The starting design is an antibody Fv, a VH and VL pair, posed against a GrdX family protein from Bacillota; the target sequence may be a single domain of it. No bench measurements stand behind this page: structures and binding outcomes alike are computed. Numbering is sequential along each chain.

Target sequence: MYGEFFILSNNPAIIANYNKVEAVNGDLLAVLNTARDYIHLGHKLLTHPLVGSVKPNETPYKSVIVCKEITGLDHESLSVIEGSLKVAKKMLEERPLPEWNERIKQDFQVIDQSLLDSALKSLSVY

Starting design: VH: QVQLVQSGAEVKKPGASVKVSCKASGYTKTNKFSHWVRQAPGQGLEWMGTIIIFIDAANYAQKFQGRVSMTRDTSTSTVYMELSSLRYEDTAVYYCARTERYYTSSGDFISIINLLYWGQGTLVTVSS VL: QSVLTQPASVSGSPGQSITISCTGTSSDILLSGGASWYQQHPGKAPKLMIYEVSKRLSGVSSRFSGSKSGNTASLTISGLQAEDEADYYCFSIDDNGLLVFGGGTKLTVL

Backbone model:
Amino acid sequence: MYGEFFILSNNPAIIANYNKVEAVNGDLLAVLNTARDYIHLGHKLLTHPLVGSVKPNETPYKSVIVCKEITGLDHESLSVIEGSLKVAKKMLEERPLPEWNERIKQDFQVIDQSLLDSALKSLSVY
Amino acid sequence: QVQLVQSGAEVKKPGASVKVSCKASGYTKTNKFSHWVRQAPGQGLEWMGTIIIFIDAANYAQKFQGRVSMTRDTSTSTVYMELSSLRYEDTAVYYCARTERYYTSSGDFISIINLLYWGQGTLVTVSS
Amino acid sequence: QSVLTQPASVSGSPGQSITISCTGTSSDILLSGGASWYQQHPGKAPKLMIYEVSKRLSGVSSRFSGSKSGNTASLTISGLQAEDEADYYCFSIDDNGLLVFGGGTKLTVL
């Protein structure tokens, strides 16, 4: 039911193993800002960027899904991404991202992948 | 530093098509969007469309819908704008423009809707 | 049809301040990406000066400042100099997610 989509991600596990991924060079805020750029150009945001119990000042990784079709400025998507950027910036100002070791980074990569897979499954039901 | 080099001036007849190229040089791995803007002699700037390079799709200004096609060749870092069914009023300088992320001293992103780098322009003259 | 309206021309004397307005037909035109301003001298490509309403691009003189009130963005040039004589364009996103330039303002320094 949804048209074609693509994934915006800074997560190495997603970039290496999934199709239709735009690799975002940078941090979680870079992923959110990239999503906002696409929303500005008329793409609909298909996932909420700040879902689950994983906080933007704990995880270094984020994956979001946007609709490939350009359908005009979606104000709901814009509201969601602006709110997500505001929350993420505030939390990172309050407590910067810890310097995680590689094992913990890999755990966050797996968590992000699990959230993405759940979102992809939800989109396929429609 | 990104530099955009466009193809040379062209003279076309009404009803023909023109294809302008824009090649990026310099190192930018984050440049995912390219814009096209034109300017008729003595007139203002007119946004024509934006190509999203990753998905090879474009968002066109309503005025040009149906006559404009924007494409890319990622192997050569080149984007193209083709305008068909040319009219005398299509005589203009055609610019490509791109942005590059991370241009503030604080490390903040500059949005891709801002046209930071511009090509030198390509004059297209439509005359019989 | 979303249009950014600018005055066709403005003029000022060296040392004065001038303001160029850019008014959208909807407050949504000046969205979170904000208005931007371009300077164009004759025969040259436009140059980005101000983005996100009020942020100056690196290398742009502090004589240039931007602001917004409602659906009107403003570019102010203080301490006017001869080299400021150029065309100025505002730029933003319309209600349909399409990018749009204002009609342009010719600044004459007398």

VH does most of the work in the starting pose. In CDR-H1, Lys32 lies against target Glu22, and Phe33 against target Tyr38 and Leu41. In CDR-H2, Thr50 and Ile52 cover Leu41, with Ile52 also reaching Tyr38. Phe54 sits among Phe6, Lys20, Val21 and Glu22, Ile55 meets Phe6 and Lys68, and Asn59 bonds to the backbone of Leu41. CDR-H3 runs along a target helix: Arg101 pairs with Asp37, Phe109 nestles against Ala30 and Asn33, Ser111 hydrogen-bonds to Asp37, and Ile112 touches Asp37 and Leu41. VL adds Asp28 near His75, Ser32 bonded to His40 and Glu82, and Ile93 against His40.

## Round 1: VH R101N

Once R101N is introduced in CDR-H3, the model predicts a tighter binder, and the mutation joins the parent sequence. Arg101 starts out against target Thr34, with a salt bridge to Asp37. Asn101 gives up both and only grazes Asn25 and Asp37. Around it, VH Lys32 now reaches Thr34, Phe33 reaches Asp37 and Tyr103 reaches Ala30. A plausible reading is that the smaller, neutral side chain lets these neighbors settle closer, which would outweigh the lost charge pair.

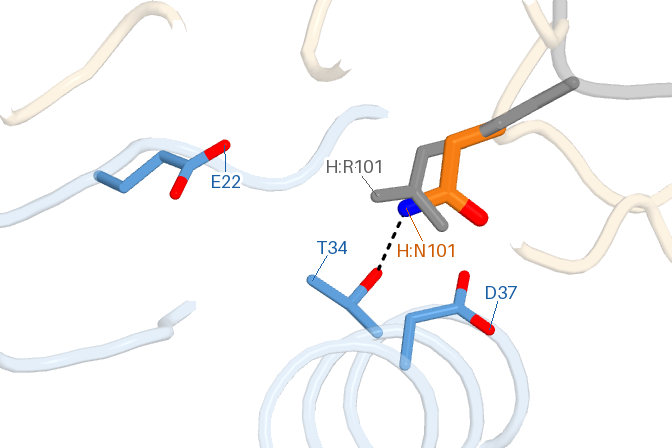
VH R101N, with the old side chain in gray, the new one in orange and target residues Glu22, Thr34 and Asp37 in blue. The close-ups each come from a single predicted structure, whose polar contacts are dashed; the text goes by what most predictions agree on, which may be fewer bonds.

## Round 2: VH K32S and F33T

The variant carrying K32S and F33T, neighbors in CDR-H1, behaves as a severely compromised binder in the predictions, so the parent sequence stays as it is. Before the change, Lys32 forms a salt bridge with target Glu22 and lies along Thr34, while Phe33 covers Asp37, Tyr38 and Leu41. With Ser32 and Thr33, the model can no longer place either residue reliably. Both replacements are small, and they probably supply too little charge and greasy surface, but the round cannot say which one matters more.

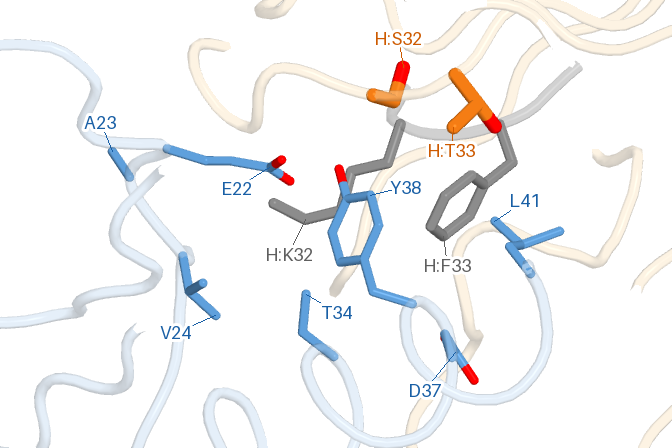
VH K32S and F33T, near target residues Glu22, Thr34, Asp37, Tyr38 and Leu41.

## Round 3: VH F54I

Checked in silico, F54I in CDR-H2 looks like a large downgrade, and the parent sequence keeps Phe54. That phenylalanine sits among target Phe6, Lys20, Val21 and Glu22. Ile54 is still hydrophobic, yet its placement becomes unreliable in the model. The likely reason is that isoleucine is smaller and lacks the flat aromatic ring, so greasiness alone does not fill the role.

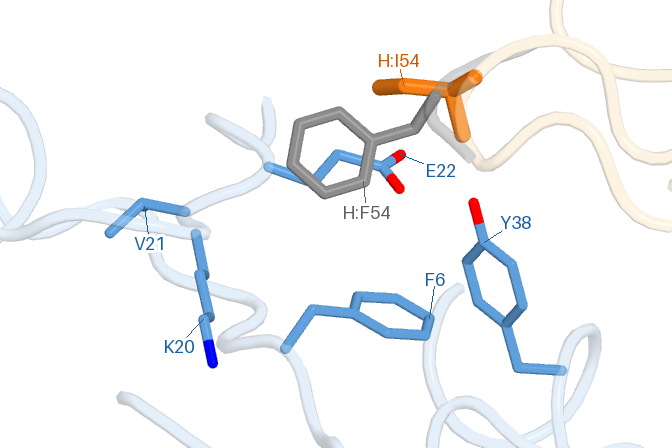
VH F54I, near target residues Phe6, Lys20, Val21 and Glu22.

## Round 4: VH I112L

Binding to the target is what is examined for I112L in CDR-H3, and the predicted result is a gain over the parent sequence, which now takes up Leu112. Ile112 touches target Asp37 and Leu41 and bonds to Asp37 through its own backbone. Leu112 keeps the backbone bond but loses the side-chain contacts. VH Ile113 picks up Leu41, while Ile52 lets go of it. The swap preserves size and hydrophobic character, but the contacts do not explain why it should be better.

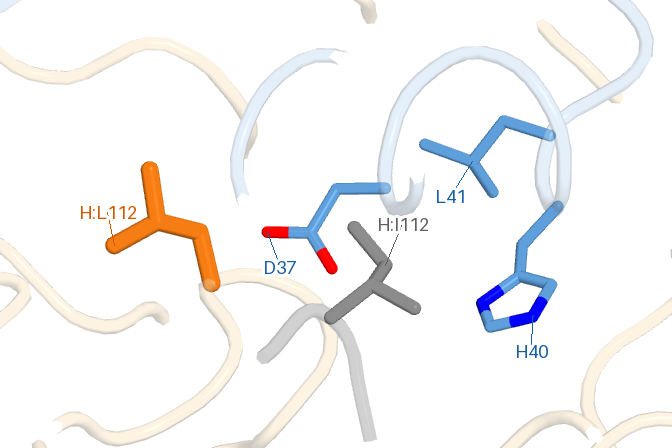
VH I112L, near target residues Asp37, His40 and Leu41.

## Round 5: VH A58T and VL S32D

Binding under A58T (CDR-H2) combined with S32D (CDR-L1) is predicted to be strongly impaired, and neither mutation is kept. Position 58 merely brushes target Ile70 before and after. In VL, Ser32 hydrogen-bonds to target His40, whereas Asp32 holds no lasting contact. Elsewhere, VH Asn101 gains a bond to Thr34 and VL Leu31 meets His40, but VH Lys32 loses Thr34 and Asn59 loses its bond to the Leu41 backbone. The new negative charge near target Glu82 may be part of the problem, though the pair is not separated.

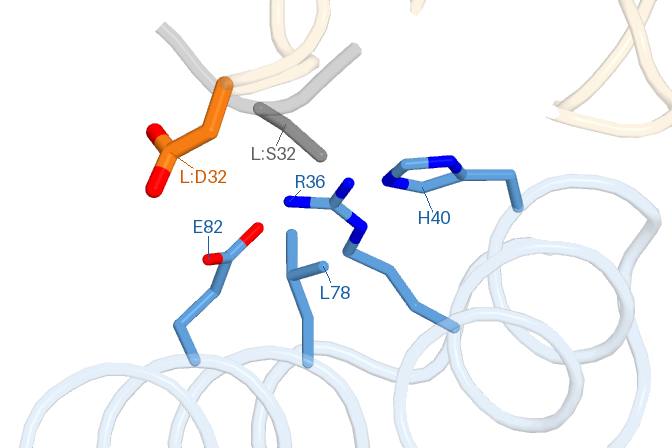
VL S32D, near target residues Arg36, His40, Leu78 and Glu82.

## Round 6: VH K32Y and A57V

Once K32Y and A57V are introduced together, the design becomes a weaker binder by prediction, and the parent sequence is unchanged. In the parent, Lys32 pairs with target Glu22, lies along Thr34 and bonds to the backbone of Ala23. Tyr32 holds none of these. Val57, in CDR-H2, newly covers Lys68 and Ile70, VH Asn31 bonds to Glu22, and Ile52 regains Leu41. These additions do not rescue the score. Tyrosine has no positive charge to offer Glu22, which may be why it falls short, although A57V could also contribute.

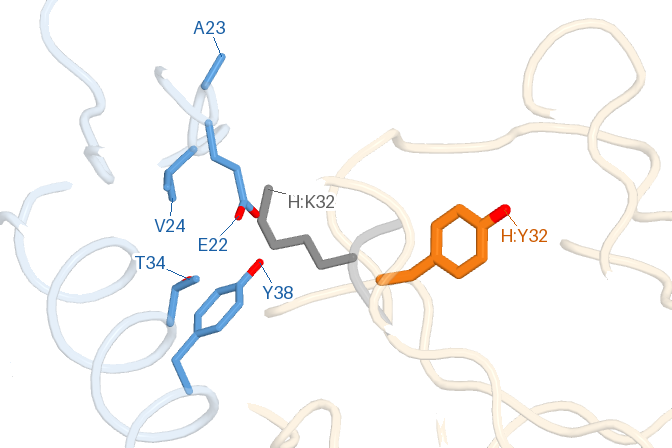
VH K32Y, near target residues Glu22, Ala23, Thr34 and Tyr38.

## Round 7: VH I55D

Variant I55D, in CDR-H2, behaves as a heavily compromised binder in the model and is not carried forward. Ile55 rests against target Phe6 and Lys68. Asp55 stays with Lys68 and even forms a salt bridge to it, but the contact with Phe6 disappears. It seems that a charged side chain is a poor partner for the aromatic Phe6, and the new charge pair does not make up for it.

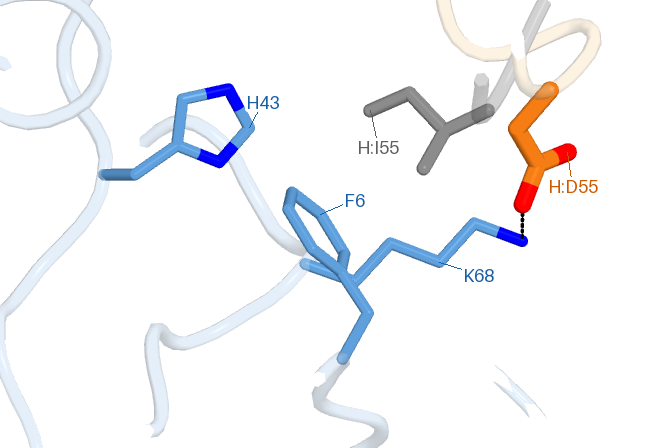
VH I55D, near target residues Phe6, His43 and Lys68.

## Round 8: VH Y102V

Checked in silico, Y102V in CDR-H3 looks like a wash, and the parent sequence keeps Tyr102. The tyrosine leans on target Ala30, and Val102 makes no lasting contact at all. Since losing the whole aromatic ring changes so little, the contact with Ala30 probably contributes little to predicted binding.

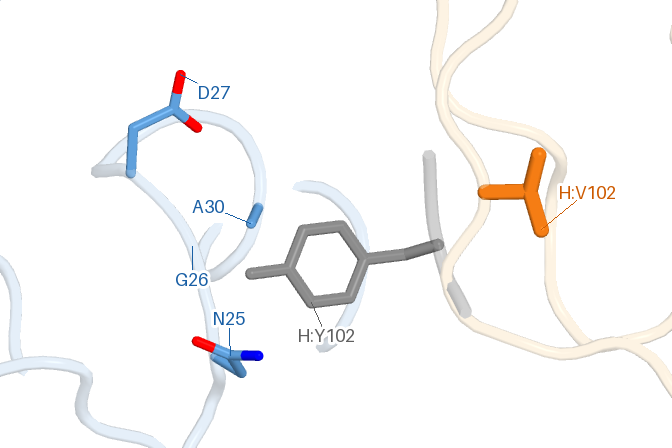
VH Y102V, near target residues Asn25, Gly26, Asp27 and Ala30.

## Round 9: VH I52V and I55V

Binding to the target is examined with I52V and I55V together in CDR-H2, and the prediction is a gain over the parent sequence, so both valines are carried forward. Val52 still meets target Tyr38, and Val55 still meets Phe6 and Lys68. VL Asp95 gains a backbone bond to His75. In exchange, VH Asn59 loses the Leu41 backbone, Ile113 loses Leu41, and VL Glu52 loses a salt bridge with Arg36. Valine is a slightly smaller hydrophobic residue that evidently suits both spots, but the contacts do not account for the gain or show which valine brings it.

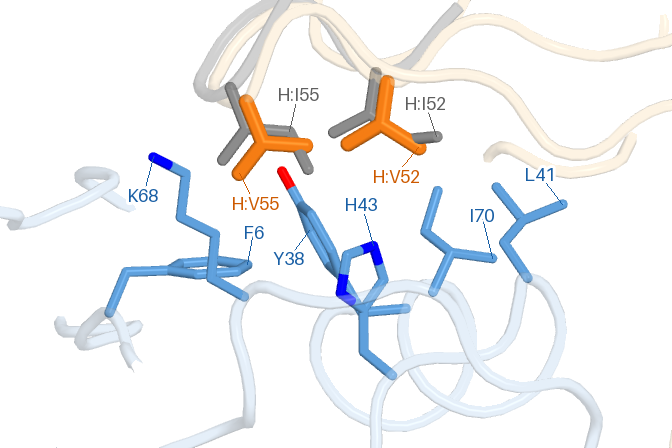
VH I52V and I55V, near target residues Phe6, Tyr38, Leu41, Lys68 and Ile70.

## Round 10: VH S111G and VL D95E

Binding under S111G (CDR-H3) plus D95E (CDR-L3) is predicted to be impaired, and the parent sequence stands. Ser111 hydrogen-bonds to target Asp37; Gly111, with no side chain, only skims it. In VL, Asp95 bonds to His75 through its backbone, and Glu95 loses that bond, staying loosely near Leu73 and His75. VH Ala57 gains Ile70. The missing serine hydroxyl is a reasonable suspect, but this round alone cannot rule out the glutamate.

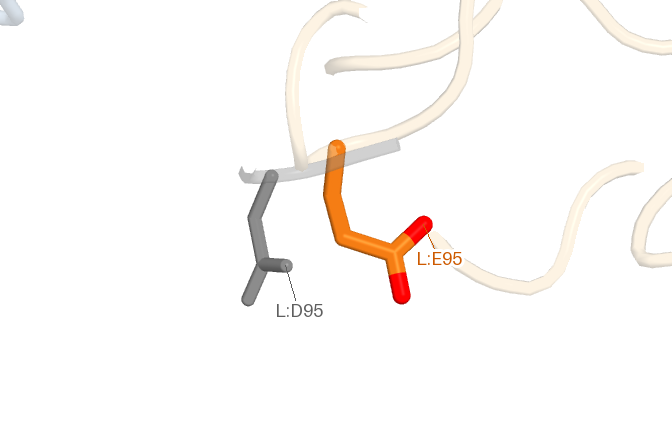
VL D95E, with no target residue close enough to be drawn.

## Round 11: VH T50W

Once T50W is introduced in CDR-H2, the design becomes a much weaker binder by prediction, and Thr50 stays. Thr50 touches target Leu41. Trp50 keeps that contact and adds Ile70, while Val55 gains a backbone bond to Lys68 and Leu112 reaches Tyr38. Meanwhile Lys32 loses Thr34 and the Ala23 backbone, and Phe33 loses Asp37. The large side chain probably crowds the site and disturbs CDR-H1, at a cost its extra contacts do not cover.

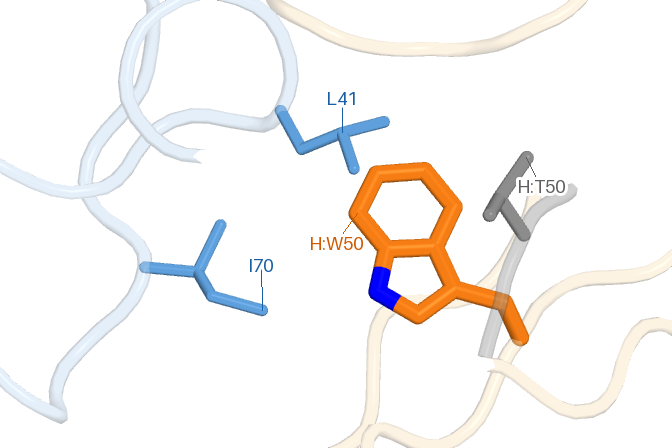
VH T50W, near target residues Leu41 and Ile70.

## Round 12: VL D95E

Variant D95E, now on its own, behaves as a binder equivalent to the parent sequence in the predictions, and Asp95 is retained. Glu95 bonds to target His75 through its backbone just as Asp95 does. The two side chains share a charge and differ only in length, which fits the even result. It also shifts suspicion for round 10 toward S111G, or toward the combination.

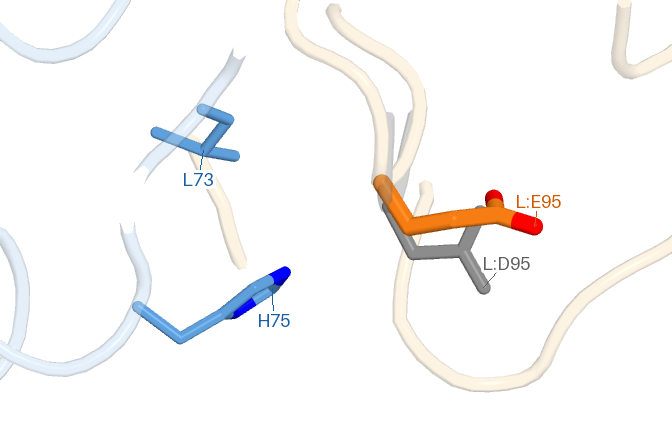
VL D95E, near target residues Leu73 and His75.

## Round 13: VH F109W and VL G34V

Checked in silico, F109W (CDR-H3) with G34V (CDR-L1) looks like a downgrade, and neither enters the parent sequence. Trp109 keeps Phe109's contacts with target Ala30 and Asn33 and adds a hydrogen bond to Asp37. Val34 meets His40, which Gly34 does not, and VL Glu52 pairs with Arg36. Against that, Ser111 loses its bond to Asp37, and Lys32 loses Thr34 and the Ala23 backbone. The bulkier tryptophan may displace its neighbors, but the two mutations are not separated.

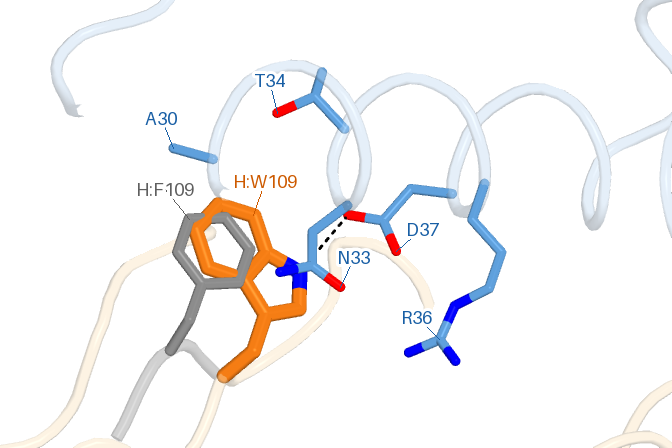
VH F109W, near target residues Ala30, Asn33, Thr34, Arg36 and Asp37.

## Round 14: VH L112N

Binding to the target is what is examined for L112N in CDR-H3, and the predicted result is a loss relative to the parent sequence, which keeps Leu112. Leu112 touches target Asp37 and bonds to it through its backbone. Asn112 keeps the backbone bond and adds one from its side chain. Ile113 gains Leu41 and VL Glu52 gains Arg36, but Lys32 loses the Ala23 backbone and Phe109 loses Ala30. A polar side chain seems to suit this position less well than a hydrophobic one, even with an extra hydrogen bond.

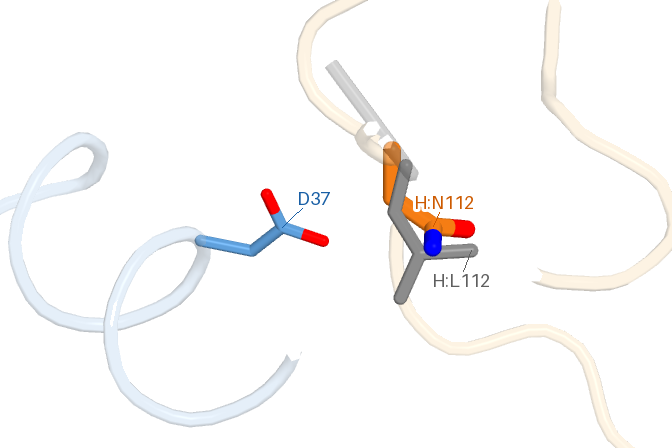
VH L112N, near target residue Asp37.

## The sequence that stands

The overall best is the parent sequence as it leaves round 9, carrying R101N, I112L, I52V and I55V, all in VH. It is predicted to bind far better than the starting design, with a confidently modelled interface.

Final design: VH: QVQLVQSGAEVKKPGASVKVSCKASGYTKTNKFSHWVRQAPGQGLEWMGTIVIFVDAANYAQKFQGRVSMTRDTSTSTVYMELSSLRYEDTAVYYCARTENYYTSSGDFISLINLLYWGQGTLVTVSS VL: QSVLTQPASVSGSPGQSITISCTGTSSDILLSGGASWYQQHPGKAPKLMIYEVSKRLSGVSSRFSGSKSGNTASLTISGLQAEDEADYYCFSIDDNGLLVFGGGTKLTVL

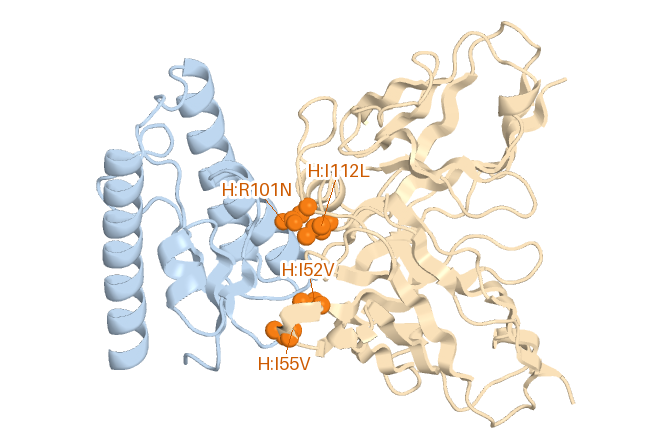
The whole final complex, with the target in pale blue, the binder in pale orange and the side chains that differ from the start as orange spheres.

## What this target wants from a binder

The predictions favor a VH-led interface. Near target Glu22, they favor a lysine at position 32; serine and tyrosine both accompany losses, though each came with a second mutation. Phe33 beside it covers Tyr38 and Leu41 and is best left alone, with the same caveat.

In CDR-H2, the patch around Phe6 and Val21 calls for an aromatic side chain at position 54, where isoleucine is not enough. Position 55 favors a modest hydrophobic residue such as isoleucine or valine, and not an acid, even with Lys68 in reach. Position 52 tolerates valine, and position 50 favors a small side chain over tryptophan.

Along the helix that carries Asp37, the predictions favor asparagine over arginine at 101, a hydrophobic residue at 112, and probably serine at 111. Phe109 is the safer choice over tryptophan, though that test was shared. Position 102 appears free to vary.

VL plays a lighter part: Asp95 and glutamate are interchangeable, and an acid at position 32, near Glu82, is best avoided until it is tested alone. The broader lesson is that an added contact is not a gain in itself. Several mutations here pick up a salt bridge or hydrogen bond and are still predicted to bind worse, often as Lys32 or another neighbor loses its hold.